# Minibinder substitutions against a bacterial lactoylglutathione lyase family enzyme

The target is a bacterial catechol 2,3-dioxygenase-like lactoylglutathione lyase family enzyme.

Target sequence: MNITHVRLLTVPVSDQDAAKTFYADRLGFEVVTDQSMGPVRWLQVAPKGAQTSVVLADHMPGVTPGSVQGLILETSDLDGDCERLREAGVEVDGPQDLPWGRQATLTDPDGNGLVLAER

Starting minibinder sequence: SNKDEDMMEAILTYYLPELKAEEVLEMFESIVKIEDEELMRELIKQTLRRISRETIEEVLDLIEEEEDEELYELVMEILEEIQ

Structure prediction before any mutation:
Amino acid sequence: MNITHVRLLTVPVSDQDAAKTFYADRLGFEVVTDQSMGPVRWLQVAPKGAQTSVVLADHMPGVTPGSVQGLILETSDLDGDCERLREAGVEVDGPQDLPWGRQATLTDPDGNGLVLAER
Amino acid sequence: SNKDEDMMEAILTYYLPELKAEEVLEMFESIVKIEDEELMRELIKQTLRRISRETIEEVLDLIEEEEDEELYELVMEILEEIQ
Repeated sequence: MNITHVRLLTVPVSDQDAAKTFYADRLGFEVVTDQSMGPVRWLQVAPKGAQTSVVLADHMPGVTPGSVQGLILETSDLDGDCERLREAGVEVDGPQDLPWGRQATLTDPDGNGLVLAER
Repeated sequence: SNKDEDMMEAILTYYLPELKAEEVLEMFESIVKIEDEELMRELIKQTLRRISRETIEEVLDLIEEEEDEELYELVMEILEEIQ
């Protein structure tokens, strides 16, 4: 097998403007592309320097908004990130000490599940 | 760019099969604004290859209704190339 990396992951959302605010402004992702082709808006975001991008897709056939769980995001400052998110009105559960490291959990506007992990 | 290629692949693969004729026309109206004529024509060609003959006919009817002669001629020209 010659697969080298995951290029894109799709996160299903119901409101791309709300999702853009959450991932770009709250989580600090860069907007890689935000372009429309006819009725389709291609909204692609990624952490700075990331090899994998996240596509915030609405009206994707066969996929329910908010259906993704367990998207794990690495952070170098979990306490600071949690404080910043709470100040912005985002509900965050944790930080919590676990055998494999510290983490906090939250959801995006549609209920997609996210984990912020620090090692 | 690789970003544009990823967007186009997703549109052609995931979204296009579920689009109605009105939405395909809206997409063509966006595609024709692309300055790279070779890319613009290739995108219309790949779109036409992936939709049904019935949908193509409906799109052509919609183009005629809007009186967009340039788009109609472009689509007909590309359909002949596909033959």

All structures and effects on binding here are computed predictions, not measurements.

## Trial 1: Asp6Glu

A quick pass on Asp6Glu predicts weaker binding. In the binder's first helix, Asp6 forms a salt bridge with target Arg7 and rests against target Leu8. Glutamate keeps the charge and adds a methylene, but the variant cannot be placed reliably, so blaming the extra length is only a guess. The starting design remains the incumbent.

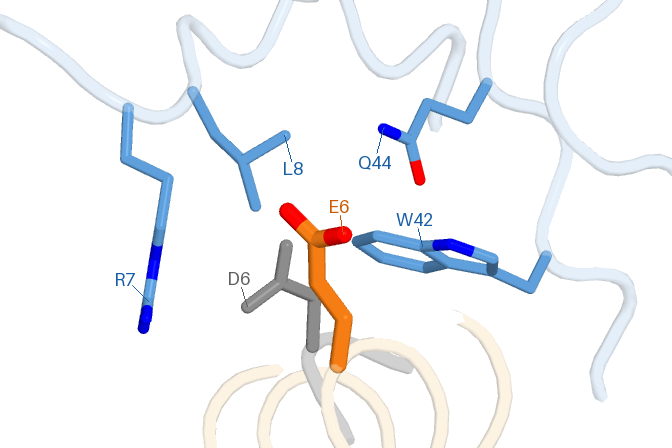
Asp6Glu near target Arg7 and Leu8, with the old side chain gray, the new one orange and target residues blue. The close-ups each come from a single predicted structure, whose polar contacts are dashed; the text follows the consensus of the predictions, so the two can differ.

## Trial 2: Leu19Phe

Against the target, the Leu19Phe variant is predicted to perform far better than the incumbent. Leucine in this binder loop contacts target Pro39, while phenylalanine reaches Val40 too. The broad ring probably covers this nonpolar patch more fully. Binder Tyr15 also gains contact with target Met60, and binder Met27 with target Met37. Phe19 is carried forward.

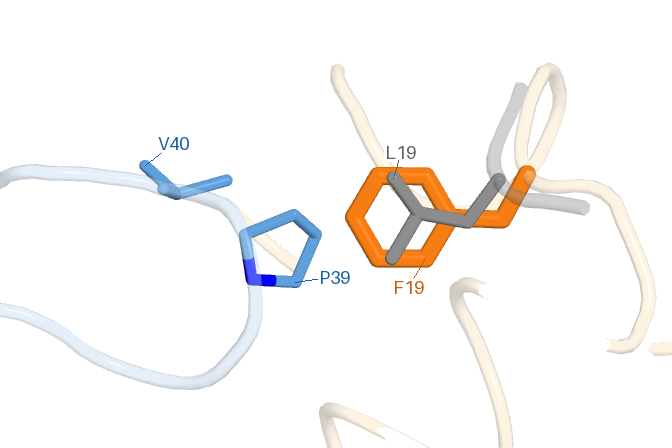
Leu19Phe beside target Pro39 and Val40.

## Trial 3: Ile11Val + Glu26Asn

Checked in silico, Ile11Val + Glu26Asn looks like a downgrade. In the first helix, the shorter Val11 still meets target Val40 but loses Met37, as does binder Met27. In the second helix, Asn26 preserves the glutamate's contacts with target Gly38 and Pro39. Thinner packing is a plausible cause, though neither substitution is isolated. Both are dropped.

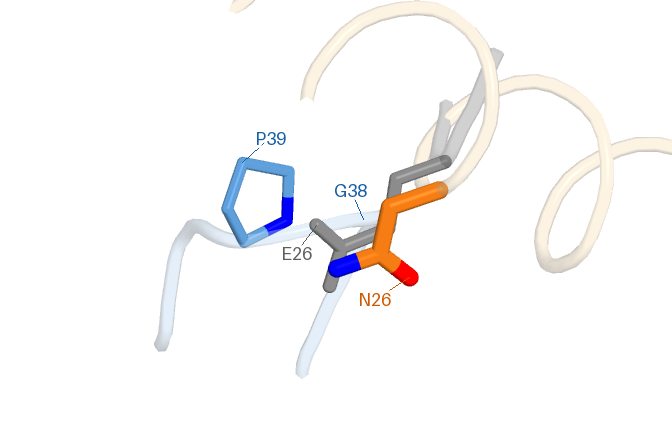
Glu26Asn beside target Gly38 and Pro39.

## Trial 4: Ser30Asp

Incorporating Ser30Asp is expected to leave affinity about the same. Either residue at this second-helix position lies against target Met37 and hydrogen-bonds to the backbone of target Gly38. The added charge appears to find no new partner, and Ser30 stays.

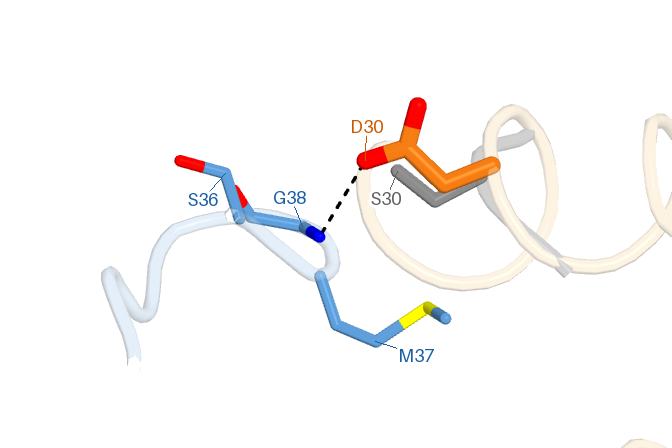
Ser30Asp with target Ser36, Met37 and Gly38.

## Trial 5: Glu18Asp + Phe19Ile

If you make Glu18Asp + Phe19Ile in this binder, predicted binding goes down sharply. The incumbent's Glu18 leans on target Pro61 from the end of the first helix, and its Phe19 covers target Pro39 and Val40. Shortening one and removing the other's ring could loosen both contacts, but there is no dependable model of the complex to confirm it. The incumbent stands.

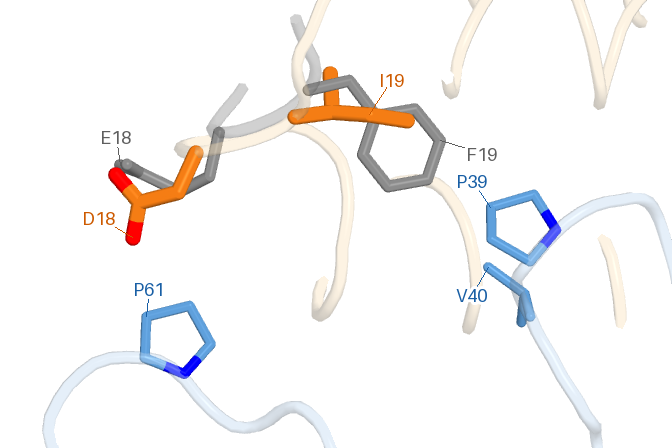
Glu18Asp + Phe19Ile with target Pro39, Val40 and Pro61.

## Trial 6: Tyr15Ile + Phe19His

The binder is changed by Tyr15Ile + Phe19His, and what follows is a large predicted impairment. In the first helix, Tyr15 spans target Val40, Met60 and Pro61. Isoleucine has less reach, and histidine offers a smaller, more polar ring than Phe19. Either could matter, but the new contacts are too uncertain to interpret. Neither is kept.

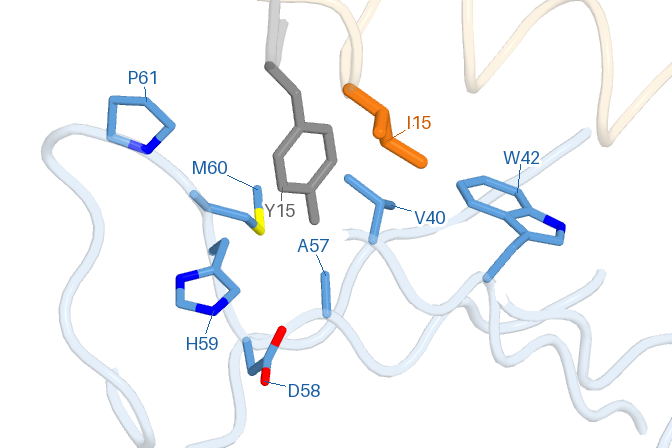
Tyr15Ile among target Val40, Asp58, His59, Met60 and Pro61.

## Trial 7: Ala10Ile

On a quick pass, Ala10Ile seems to help modelled binding. Both residues contact target Trp42 from the first helix, but the larger isoleucine presumably buries more of the indole ring. Binder Tyr15 also gains a hydrogen bond to the backbone of target Asp58. Ile10 joins the incumbent.

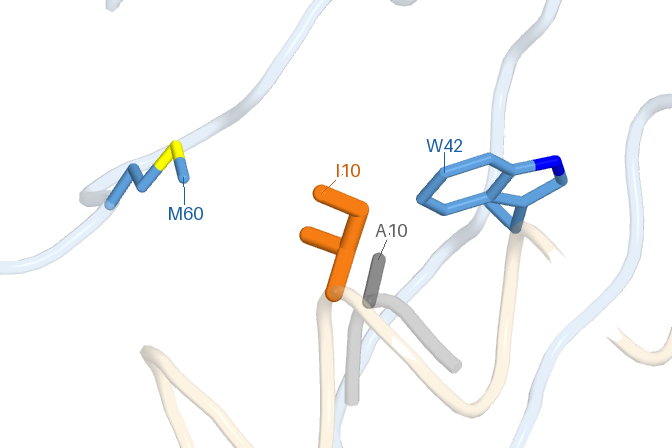
Ala10Ile with target Trp42 and Met60.

## Trial 8: Asp6Ala + Tyr14Arg

The Asp6Ala + Tyr14Arg variant is predicted to perform worse against the target than the incumbent. Binder Ala6 gives up the salt bridge and only grazes target Arg7, Leu8 and Trp42. Further along the helix, Arg14 trades the tyrosine's packing against target Met60 for a hydrogen bond to the backbone of target Pro61. The backbone of binder Asn2 also bonds to target Arg7. These gains apparently fall short of the losses, though each substitution's share is unknown. The pair is set aside.

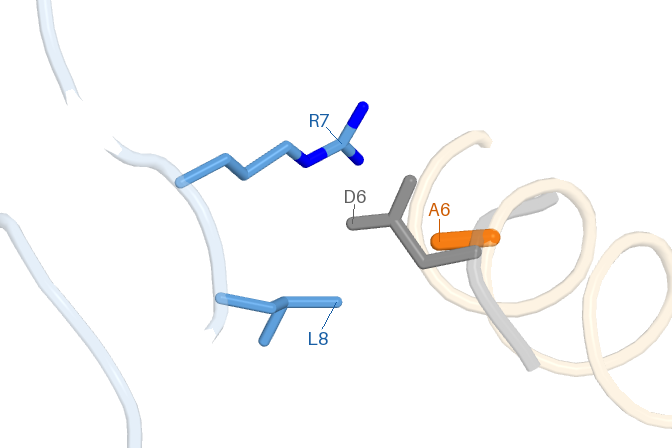
Asp6Ala beside target Arg7 and Leu8.

## Trial 9: Glu26Ser

Checked in silico, Glu26Ser looks like a wash. Binder Glu26 touches target Gly38 and Pro39, whereas serine reaches only Gly38. The lost contact seems dispensable, perhaps because binder Phe19 also covers that proline. Glu26 is retained.

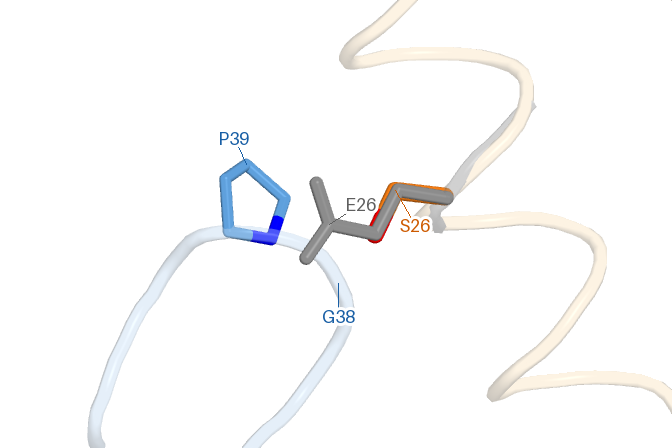
Glu26Ser beside target Gly38 and Pro39.

## Trial 10: Met7Arg

Incorporating Met7Arg is predicted to reduce affinity. From the first helix, Met7 lies across target Gln35, Met37 and Trp42, all on strands. Arginine keeps the latter two contacts and hydrogen-bonds to Gln35, but that bond may not repay the cost of putting a charge on a largely nonpolar surface. Met7 stays.

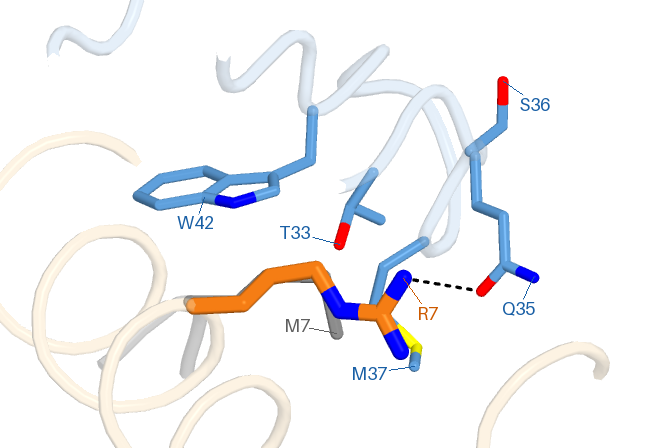
Met7Arg with target Gln35, Met37 and Trp42.

## Trial 11: Met7Thr

If you make Met7Thr, computed binding goes down steeply. The short, polar threonine holds on to target Trp42 but loses Gln35 and Met37, probably leaving the patch underfilled. Binder Asp6 also slips off target Leu8, and a new salt bridge from binder Glu9 to target Arg7 does not compensate. The incumbent is unchanged.

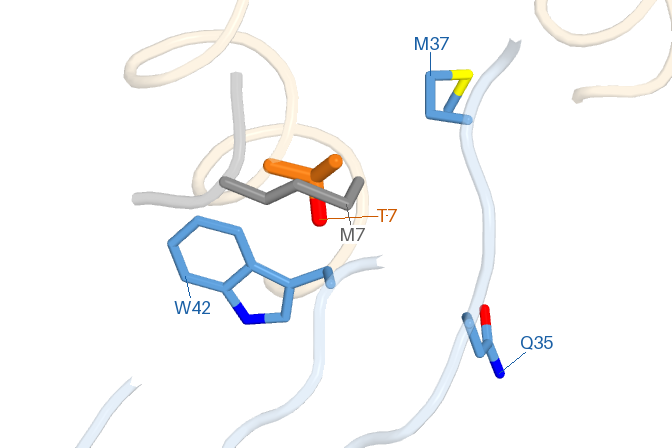
Met7Thr with target Gln35, Met37 and Trp42.

## Trial 12: Glu18Asp

The binder is changed by Glu18Asp, with essentially no net effect on predicted binding. Both acids rest against target Pro61. This points to Phe19Ile as the likelier source of the loss in trial 5, although the incumbent has since acquired Ile10. Glu18 remains.

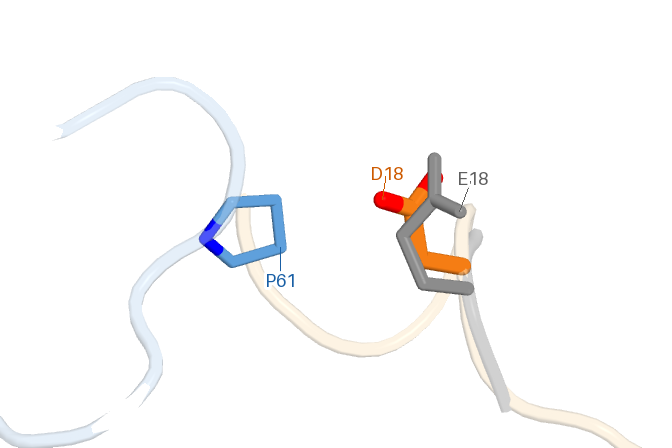
Glu18Asp beside target Pro61.

## Trial 13: Ile10Val

On a quick computational pass, Ile10Val seems binding-neutral. Valine maintains the contact with target Trp42. Together with trial 7, this suggests that a branched nonpolar side chain larger than alanine is enough here. The incumbent keeps Ile10.

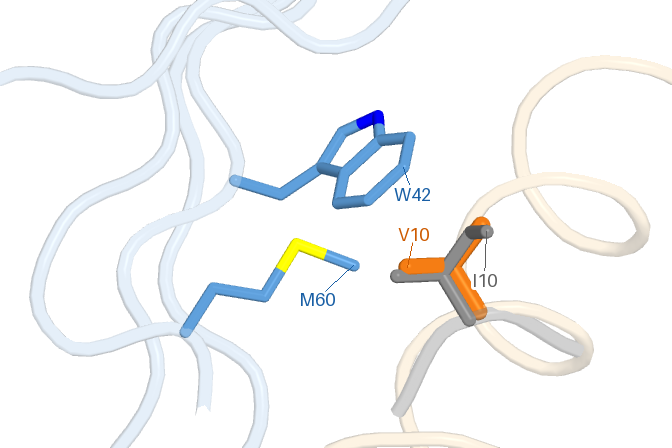
Ile10Val with target Trp42 and Met60.

## Trial 14: Asp4Tyr

Against the target, the Asp4Tyr variant is predicted to outperform the incumbent. Near the start of the first helix, Asp4 only brushes target Gln35, while tyrosine settles against target Met37. Aromatic rings pair well with methionine's polarizable sulfur, which may explain the gain. Tyr4 is adopted.

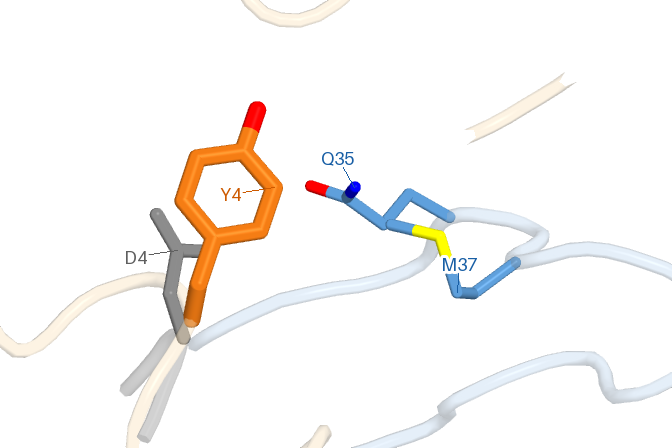
Asp4Tyr with target Gln35 and Met37.

## Trial 15: Met7Val

Checked in silico, Met7Val looks like a downgrade. Valine contacts target Met37 and Trp42 but misses Gln35, so nonpolar character without methionine's reach seems insufficient. The penalty is milder than for the similarly sized threonine, possibly because the Met37 contact survives. Valine is not kept.

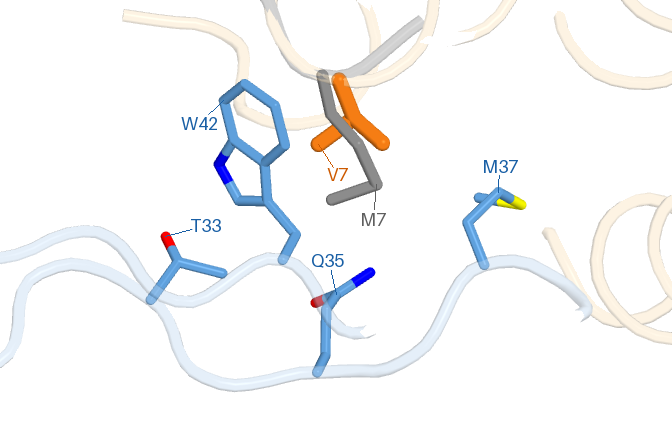
Met7Val with target Gln35, Met37 and Trp42.

## Trial 16: Ile11Ser

Incorporating Ile11Ser is expected to reduce affinity greatly. Binder Ile11 sits against target Met37 and Val40; serine loses the former and scarcely reaches the latter. Binder Phe19 loses Val40 as well, suggesting that nonpolar bulk at position 11 supports the neighbouring packing. Ile11 stays.

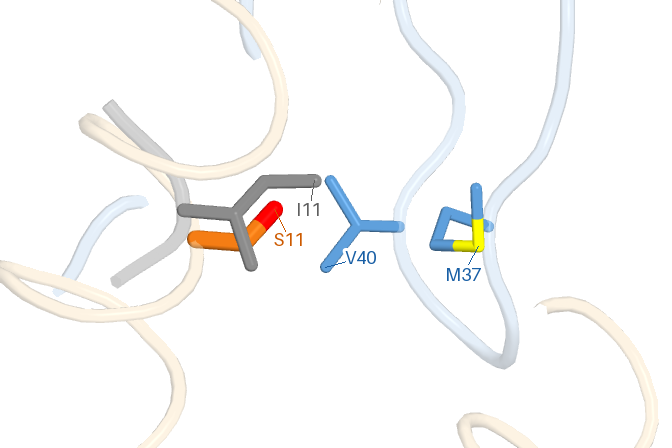
Ile11Ser with target Met37 and Val40.

## Trial 17: Asp6Lys

If you make Asp6Lys, modelled binding falls a long way. Lysine still lies against target Arg7 and Leu8, but the salt bridge is gone. A positive charge beside the arginine probably turns attraction into repulsion. Asp6 is retained.

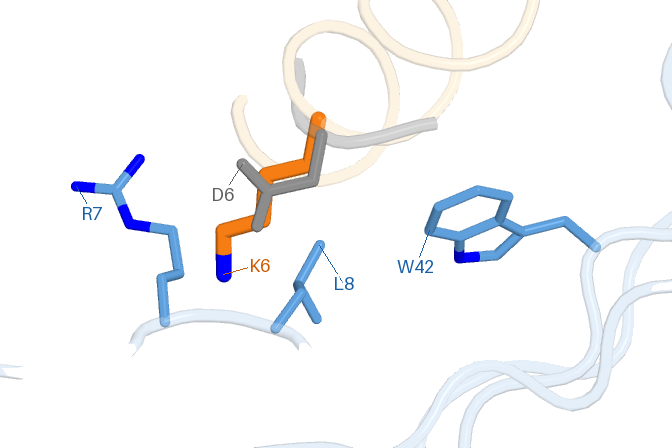
Asp6Lys with target Arg7, Leu8 and Trp42.

## Trial 18: Glu9Asn + Leu43Met

The binder is changed by Glu9Asn + Leu43Met, and what follows is a predicted enhancement of binding. Binder position 9 makes no lasting target contact before or after. In the third helix, Leu43 makes none either, but the longer, flexible methionine reaches target Met37, while binder Met8 loses that contact. Binder Glu5 gains a salt bridge with target Arg7, and binder Met27 meets target Pro39. The new packing may help, but credit cannot be divided between the substitutions. Both are carried forward.

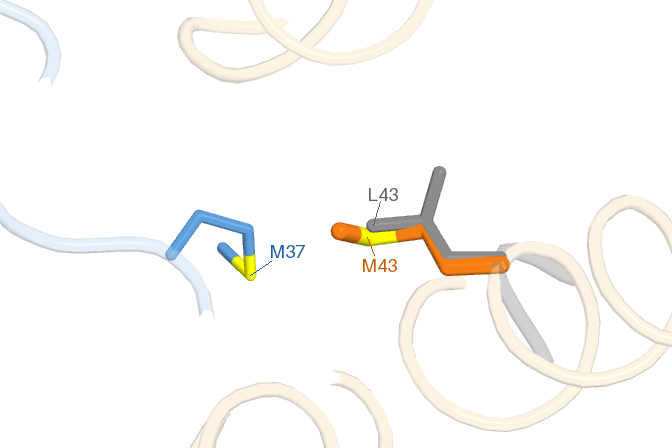
Leu43Met beside target Met37.

## Trial 19: Met7His

A quick pass on Met7His predicts that it hurts binding. Histidine keeps target Met37 and Trp42, exchanges Gln35 for Ser36, and hydrogen-bonds to the Val40 backbone. Meanwhile, binder Glu5 loses its salt bridge and binder Met27 leaves target Pro39. Accommodating the rigid, polar ring may disturb the wider fit. The incumbent keeps Met7.

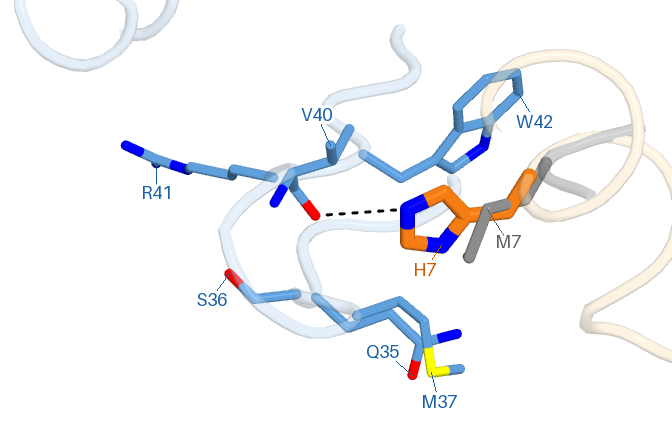
Met7His among target Gln35, Ser36, Met37, Val40 and Trp42.

## The resulting design

The best design overall carries Asp4Tyr + Glu9Asn + Ala10Ile + Leu19Phe + Leu43Met. It is predicted to bind far better than the start, with a confidently modelled interface.

Final sequence: SNKYEDMMNIILTYYLPEFKAEEVLEMFESIVKIEDEELMREMIKQTLRRISRETIEEVLDLIEEEEDEELYELVMEILEEIQ

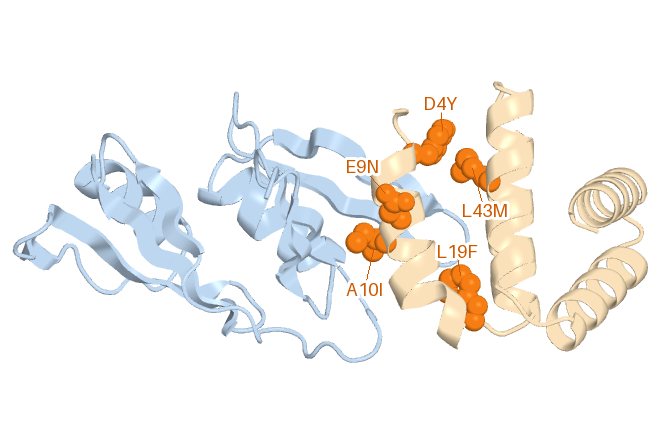
The whole final complex, with the target pale blue, the binder pale orange and side chains that differ from the start as orange spheres.

## What this target wants from a binder

The predictions favor broad nonpolar coverage of target Met37, Pro39, Val40 and Trp42. On the binder, that means tyrosine at 4, a long, flexible methionine at 7, isoleucine or valine at 10, isoleucine at 11 and phenylalanine at 19. Binder Met43 adds to this coverage, and binder Tyr14 and Tyr15 extend it to the loop around target Met60, though these positions are tested only in paired substitutions.

Opposite target Arg7, the predictions favor a short acid: aspartate at binder position 6, where even glutamate does worse. Binder positions 18, 26 and 30 appear more forgiving, accepting aspartate, serine and aspartate respectively.

The predictions argue against a positive charge at binder position 6, shorter or more polar side chains at 7 and 11 and, on paired evidence, giving up the phenyl ring at 19. Where a variant gains a hydrogen bond at the expense of established packing, predicted binding falls.